The target is a type III secretion system chaperone from Variovorax.

Target sequence: MNQSQFNGICEAAARALHVDPSKQDGRYSLSIDEVEVLMDFDDTEDGDALFFYIDLGDTDSHERAEVCEQLLQLNLRTHGTLRGAYAFNAGSSRALFCGELRDDEALDGEFVAEMLRFHLEETKTAREVIGLRASEGHGVLLTSVLA

Starting minibinder sequence: SAEEEFARVLGIIQENAEIARKADTAEARYLKMSDSIRAIVKSGLDRAYKDELLQIARVTFAQINYEAAERNN

The two are predicted to dock like this:
Amino acid sequence: MNQSQFNGICEAAARALHVDPSKQDGRYSLSIDEVEVLMDFDDTEDGDALFFYIDLGDTDSHERAEVCEQLLQLNLRTHGTLRGAYAFNAGSSRALFCGELRDDEALDGEFVAEMLRFHLEETKTAREVIGLRASEGHGVLLTSVLA
Amino acid sequence: SAEEEFARVLGIIQENAEIARKADTAEARYLKMSDSIRAIVKSGLDRAYKDELLQIARVTFAQINYEAAERNN
């Protein structure tokens, strides 16, 4: 996938989602129902893939080790369900879901939009638990809500 | 009719689910889920029908993946 193809796909997905995309440094940012999604692509000879990163929120209100343990537990529970992983960005102290779209057919904007909607729904509970911790302080564990 | 198209796409989801249940790898199961999403997208159905089918697909493939994880334990 090249930059031009990626740009076209992201702009079409944003239209299908009825959102205004923001472009910076060859990447796209979408705000879907107030959830931030970053889009990027693989331009190597080995890959034709679109990457997306769903923001799960700020983790500064809780112990880092506890957050990371719970992200690992989420990964264990979702193994094989989605093409991606829950992760922690130490630079921003934000949790995220890192996903990949790869298809034998060419990706198009409507398909990307629906796959983003699917992944946004799949990650909703994790976002809500992290949001509850930020507003209520320490004490609510992701696993206690996700169980 | 919209109901006939809904039933047709639901049939595709169910067929992909059967294939995914027999699959040996997580990649194969993911590809059948992806195929199901594409079938919903390519349909002429309105948003409400598409949302219903997306929910059915999500629940269906979540259960398949849960069962596959149990087999490996």
């Amino acid at each position: 996938m090249n930059q031009s193809q990626f740009n076209g796909i992201c702009e079409a997905a944003a239209r299908a989602l009825h959102v205004d995309p923001s472009k910076q440094d060859g990447r796209y940012s979408l705000s879907i129902d107030e959830v931030e999604v970053l889009m990027d692509f693989d331009d190597t000879e080995d890959g034709d893939a679109l990457f997306f990163y769903i923001d799960l929120g700020d983790t500064d209100s809780h112990e880092r080790a506890e957050v990371c343990e719970q992200l690992l537990q989420l990964n264990l529970r979702t193994h094989g369900t989605l093409r991606g992983a829950y992760a922690f960005n130490a630079g921003s102290s934000r949790a995220l879901f890192c996903g990949e779209l790869r298809d034998d057919e060419a990706l198009d904007g409507e398909f990307v939009a629906e796959m983003l909607r699917f992944h946004l729904e799949e990650t909703k509970t994790a976002r809500e638990v992290i949001g509850l911790r930020a507003s209520e302080g320490h004490g609510v564990l992701l696993t206690s809500v996700l169980a | 009719s919209a109901e006939e198209e809904f039933a047709r796409v639901l049939g595709i989801i169910q067929e992909n689910a059967e294939i995914a249940r027999k699959a040996d790898t997580a990649e194969a199961r993911y590809l059948k889920m992806s195929d199901s999403i594409r079938a919903i997208v390519k349909s002429g159905l309105d948003r409400a029908y598409k949302d219903e089918l997306l929910q059915i697909a999500r629940v269906t493939f979540a259960q398949i993946n849960y069962e596959a994880a149990e087999r490996n334990n």

All structures and binding changes here are computed predictions, not measurements.

The binder's M33, in helix 2, rests against the target's F118. Which direction does binding move with M to Y at position 33?

Downward, in the prediction, so the starting design stays. The variant cannot be placed reliably on the target. A flexible methionine may fit beside F118 more easily than a rigid ring with a polar tip.

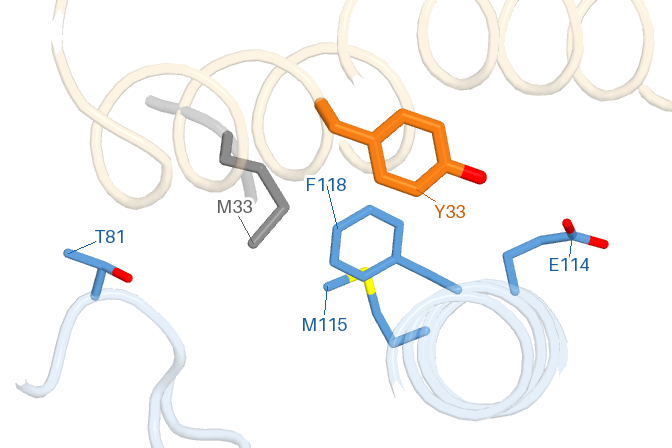
M to Y at position 33, with the old side chain gray, the new one orange, and the target's T81, E114, M115 and F118 blue. Dashes in these pictures mark polar contacts in a single prediction; the discussion ignores those that don't recur across predictions.

The binder's R38, in helix 2, forms salt bridges with the target's D103, E105 and D108 and lies against E105 and F111. Does R to K at position 38 help, hurt, or make no difference?

It is predicted to be neutral and is not kept. K38 retains the bridge to D103 and the contact with F111, which suggests that a long, positive side chain is enough beside this acidic loop.

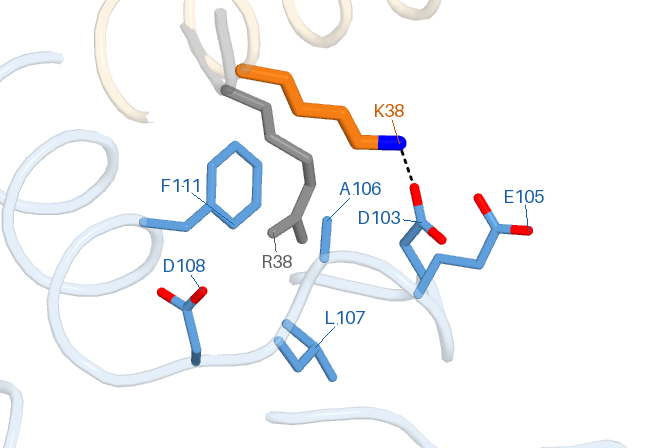
R to K at position 38, near the target's D103, E105, D108 and F111.

Does R to I at position 38, replacing that same salt-bridging arginine, affect how the binder binds?

It seems to: predicted binding weakens greatly, and no dependable pose emerges. Since lysine is tolerated, the likely problem is that short, branched isoleucine offers the target's acidic loop no positive charge. R38 stays.

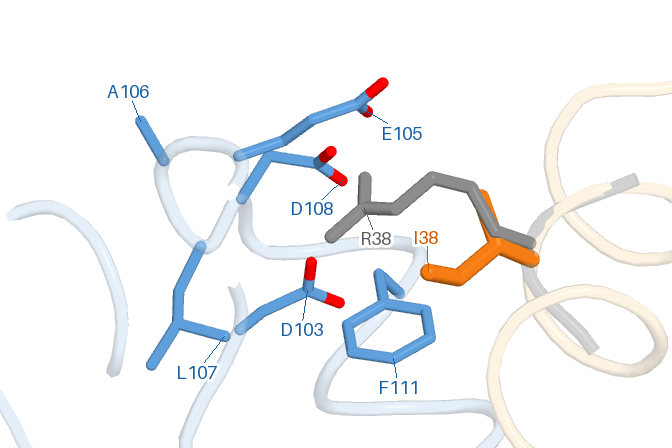
R to I at position 38, laid onto the earlier pose beside the target's D103, E105, D108 and F111.

The binder's I37, in helix 2, sits against F111, M115 and F118 on a target helix. What does I to W at position 37 do to complex formation?

Complex formation is predicted to be strongly disfavoured, and I37 stays. The variant's placement is uncertain, but tryptophan is probably too bulky for a hydrophobic patch that isoleucine already fills.

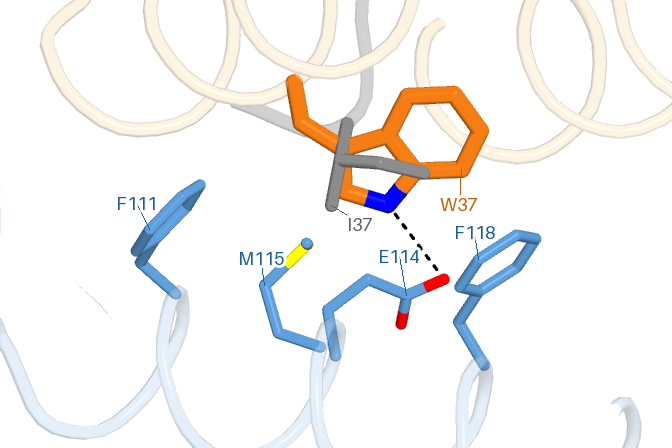
I to W at position 37, among the target's F111, E114, M115 and F118.

One helical turn along, the binder's V41 touches the target's E110, F111 and E114. Which way does binding move with V to K at position 41?

Sharply downward, as modelled, so the edit is dropped. There is no trustworthy pose to inspect. The nearby glutamates might seem to invite a lysine, but the helices may lie too close here to admit a long side chain.

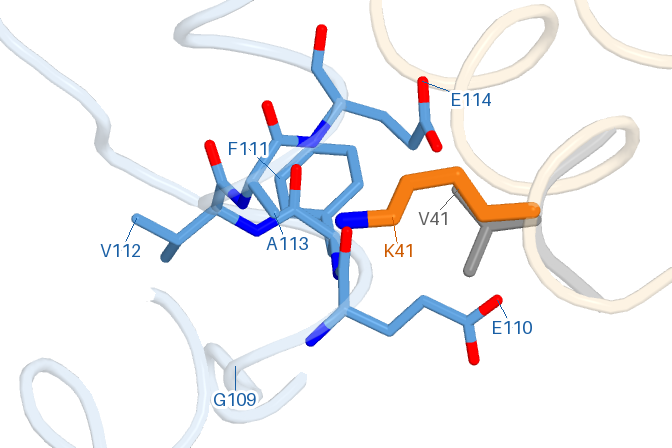
V to K at position 41, laid onto the earlier pose beside the target's E110, F111 and E114.

How does V to A at position 41 rate against that same patch: helpful, harmful or neutral?

It is predicted to help greatly, and this becomes the best design so far. A41 still touches the target's E110 and E114, though no longer F111. Elsewhere, the binder's S34 gains a hydrogen bond to the target's D103, its R47 and L54 meet the target's R117, and its K50 loses a salt bridge to the target's E110. The smaller side chain plausibly lets the surrounding surfaces settle together.

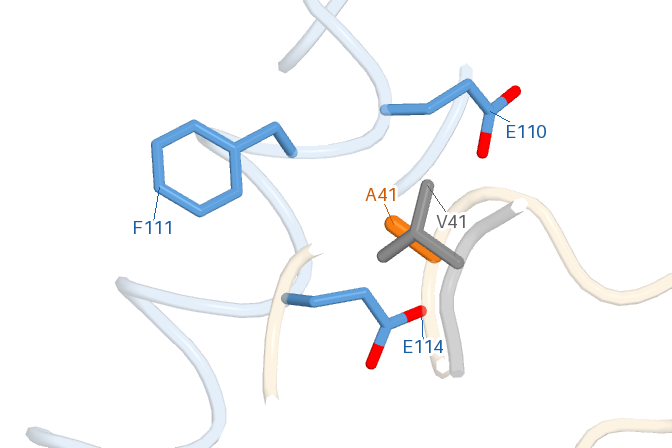
V to A at position 41, facing the target's E110, F111 and E114.

With A41 carried forward, the binder's R58, in helix 3, lies against the target's F118 and E121 and forms a salt bridge with E122. Does R to K at position 58 affect binding?

Apparently so: computed binding weakens, and R58 stays. K58 touches the same residues but bridges to E121 instead. The binder's Y30 also reaches the target's M115, and its R38 hydrogen-bonds to the backbone of the target's A106. These gains may not make up for losing arginine's broad, flat tip and its pairing with E122.

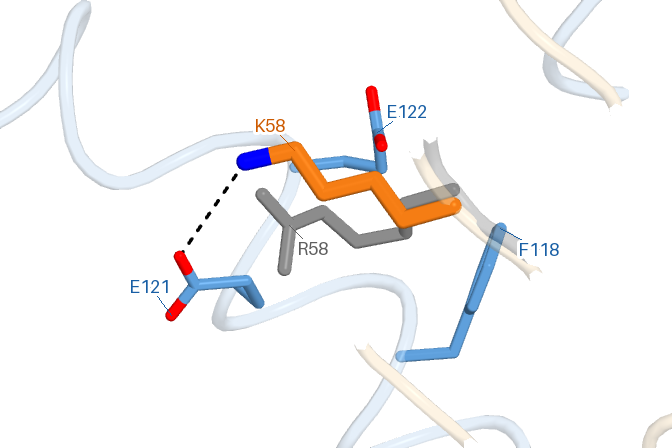
R to K at position 58, beside the target's F118, E121 and E122.

The binder's E27, in helix 2, forms a salt bridge with R83 in a target loop. What is the outlook for the complex with E to W at position 27?

Its formation is predicted to be heavily disfavoured, and the edit is set aside. No clear binding arrangement is found. The lost charge pair, the added bulk or both could be responsible.

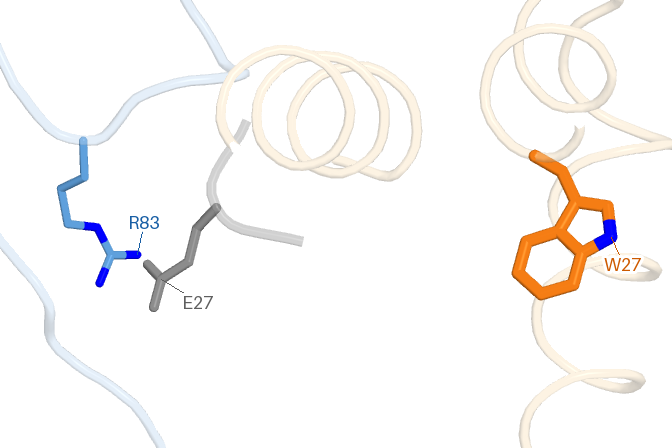
E to W at position 27, laid onto the earlier pose next to the target's R83.

In the best design so far, the binder's K42, in helix 2, only grazes the target's E105. Where does binding go with K to N at position 42?

Nowhere; it is predicted to stay flat, and K42 remains. N42 makes no lasting contact, while the binder's N65 gains a hydrogen bond to the backbone of the target's G80. The lysine's marginal contact seems to matter little.

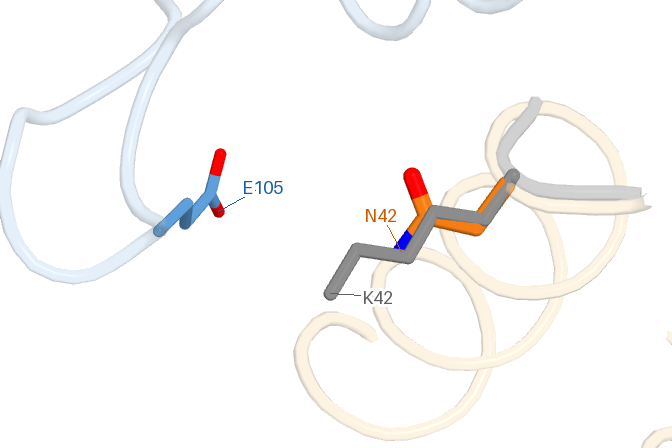
K to N at position 42, near the target's E105.

Back at the binder glutamate that pairs with the target's R83, does E to A at position 27 help, hurt, or do neither?

It hurts predicted binding badly, leaving the pose unresolved, so E27 stays. Alanine adds no bulk yet fares poorly just as tryptophan does, which points to the missing salt bridge as the shared cause.

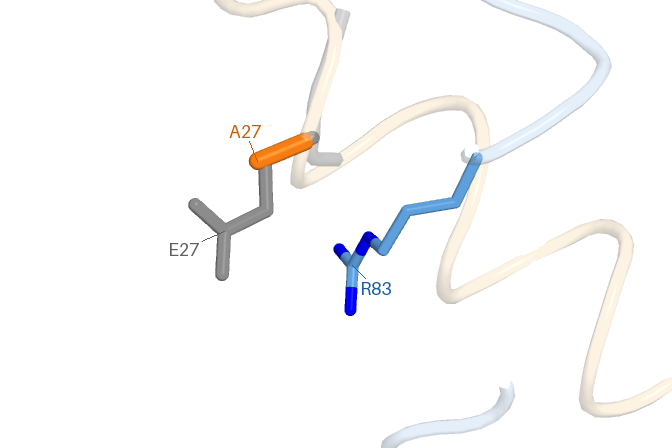
E to A at position 27, laid onto the earlier pose next to the target's R83.

The binder's Y30, in helix 2, leans on the target's R83. Does Y to Q at position 30 make a difference to binding?

It seems to: modelled binding weakens, and the edit is not kept. Q30 touches the target's G80 and R83 and hydrogen-bonds to the backbone of L82. The binder's S34 switches its hydrogen bonding from the target's D103 to R83 and E105, while the binder's R38 trades its salt bridges with D103 and E105 for a bond to the E105 backbone. The new polar contacts apparently cannot replace the ring and those bridges.

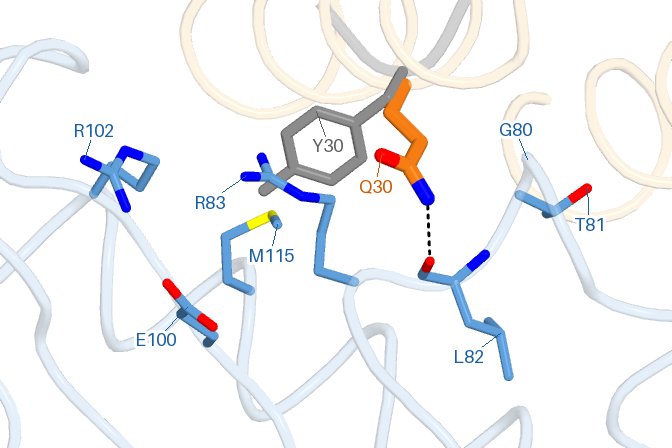
Y to Q at position 30, with the target's G80, L82, R83 and E100.

What happens to complex formation with Y to E at position 30, which puts an acid where the ring meets the target's R83?

It is predicted to be disfavoured, and Y30 stays. E30 touches the target's G80 and R83 without forming a salt bridge. The binder's N65 gains a hydrogen bond to the G80 backbone, but its S34 loses the target's D103 and its R38 loses E105. Taken with the glutamine result, this suggests that the aromatic ring helps seat helix 2 against the target's loops.

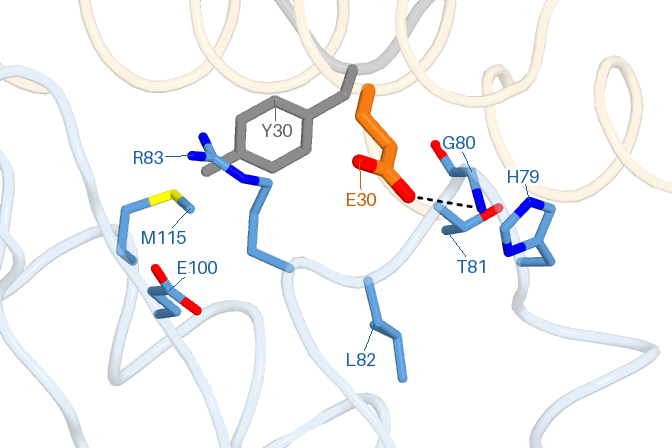
Y to E at position 30, with the target's G80, T81, L82 and R83.

The binder's R58 still meets the target's F118, E121 and E122. In which direction does F to F-like packing aside, R to F at position 58 send binding?

Steeply downward, by prediction, and the edit is dropped. The variant has no convincing placement. A ring might suit F118, but it cannot pair with the neighbouring glutamates and may crowd them.

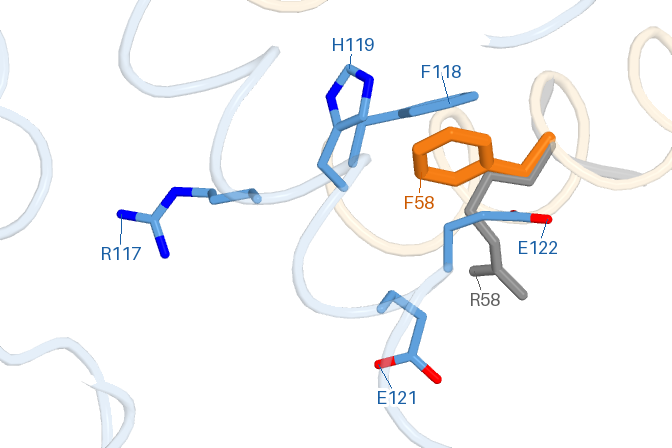
R to F at position 58, laid onto the earlier pose beside the target's F118, E121 and E122.

The binder's S34, in helix 2, hydrogen-bonds to the target's D103. Is S to A at position 34 helpful, harmful or neutral?

Helpful, in the prediction, and A34 joins A41 in the best design so far. A34 lightly brushes the target's F111 and M115. The binder's I40 now reaches the target's E114, while its I37 loses the target's F111 and its R38 loses E105. Alanine favours a helix and may suit the edge of this hydrophobic patch better than a hydroxyl does, though the contacts alone do not explain the gain.

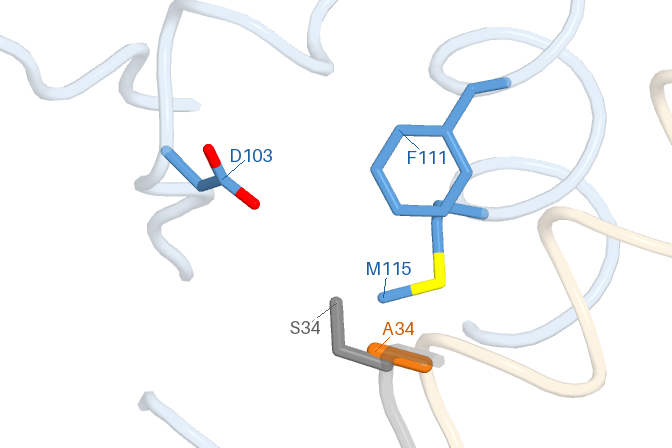
S to A at position 34, near the target's D103, F111 and M115.

The binder's Y66, in helix 3, has no consistent contact with the target. Does Y to K at position 66 affect binding?

It doesn't appear to: predicted binding is about the same, and Y66 remains. K66 does not engage the target either, so the position probably lies outside the working interface.

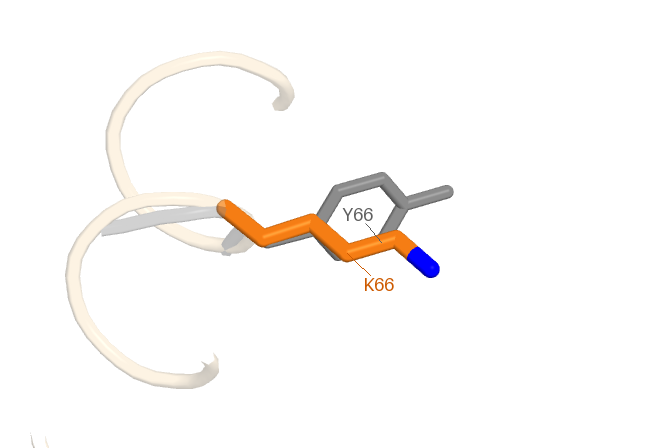
Y to K at position 66, with no target residue close enough to be drawn.

The binder's K50, in helix 3, now only skims the target's E114. What does K to L at position 50 mean for complex formation?

It is predicted to be strongly disfavoured, so K50 stays. L50 skims E114 too, but the binder's A26 and I40 lose their respective contacts with the target's G80 and E114. The local contacts do not account for so large a drop. Perhaps a positive charge matters near this acidic stretch even without a salt bridge.

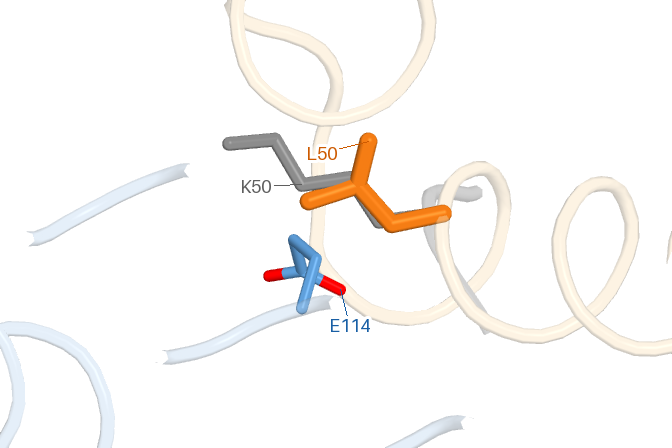
K to L at position 50, near the target's E114.

The binder's R58 continues to touch the target's F118 and E121 and pair with E122. Which way does binding move with R to Q at position 58?

Far downward, as computed, and R58 again stays. Q58 touches F118, E121 and E122 but forms no salt bridge. The binder's Y30 and I37 pick up the target's M115 and F111 respectively, while its I40 loses the target's E114. With lysine costing less than glutamine or phenylalanine, charge seems to matter here, and arginine's shape probably adds to it.

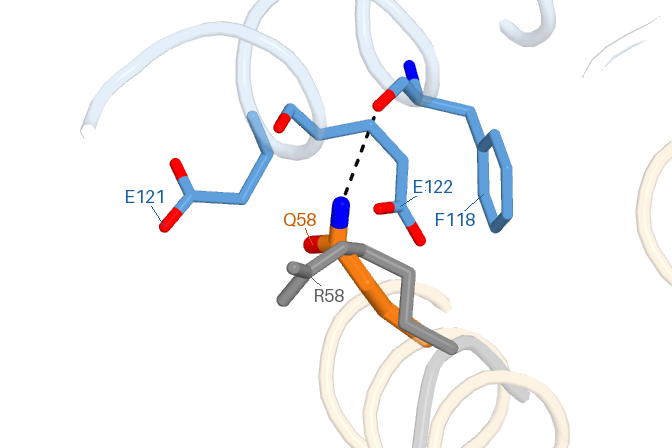
R to Q at position 58, beside the target's F118, E121 and E122.

The binder's Q55, in helix 3, makes only glancing contact with the target's E121. Does Q to E at position 55 help, hurt, or leave things level?

This step is predicted to be neutral and is not carried forward. E55 puts a like charge near E121. Elsewhere, the binder's E27 nears the target's acidic D104, its R38 loses the bridge to the target's D103, and its I40 loses the target's E114. The binder's Y30 gains packing and a hydrogen bond with the target's E105, which may offset those costs.

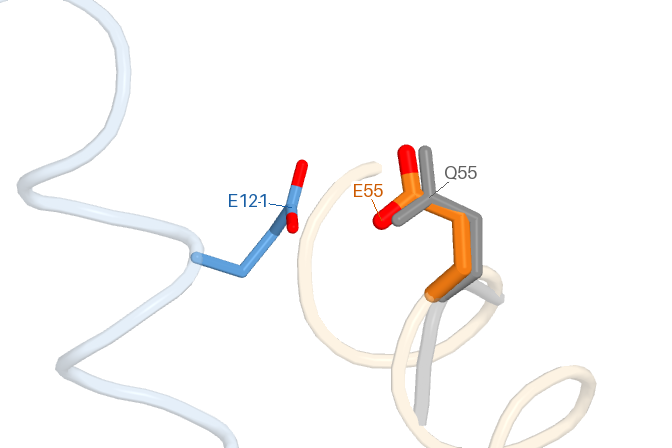
Q to E at position 55, near the target's E121.

Which design ranks best overall?

The one combining V to A at position 41 with S to A at position 34, which is predicted to bind far better than the start and has a confidently modelled interface.

Its sequence: SAEEEFARVLGIIQENAEIARKADTAEARYLKMADSIRAIAKSGLDRAYKDELLQIARVTFAQINYEAAERNN

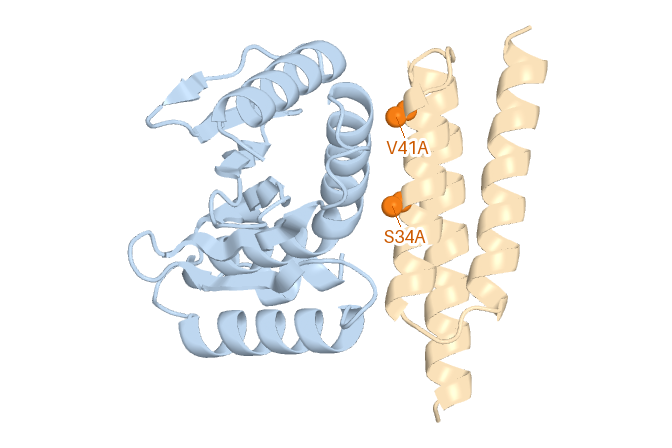
The whole final complex, with the target pale blue, the binder pale orange and the side chains that differ from the start as orange spheres.

What does this target want from a binder?

The predictions favour a closely fitted hydrophobic centre, with the binder's M33, I37 and L54 gathered around the target's F118. They favour alanine at binder positions 34 and 41, and disfavour large aromatic replacements at 33 and 37 or lysine at 41.

Around that centre they favour matched charges: glutamate at binder position 27 for the target's R83, arginine or lysine at 38 for the target's D103 loop, and arginine at 58 for the target's E122. Every uncharged replacement tried at these positions carries a large predicted cost. Tyrosine at binder position 30, against the target's L82 and R83, is preferred to glutamine or glutamate. Binder positions 42, 55 and 66 tolerate the edits tried, but sparse contact does not always mean freedom, since the predictions strongly favour lysine over leucine at position 50.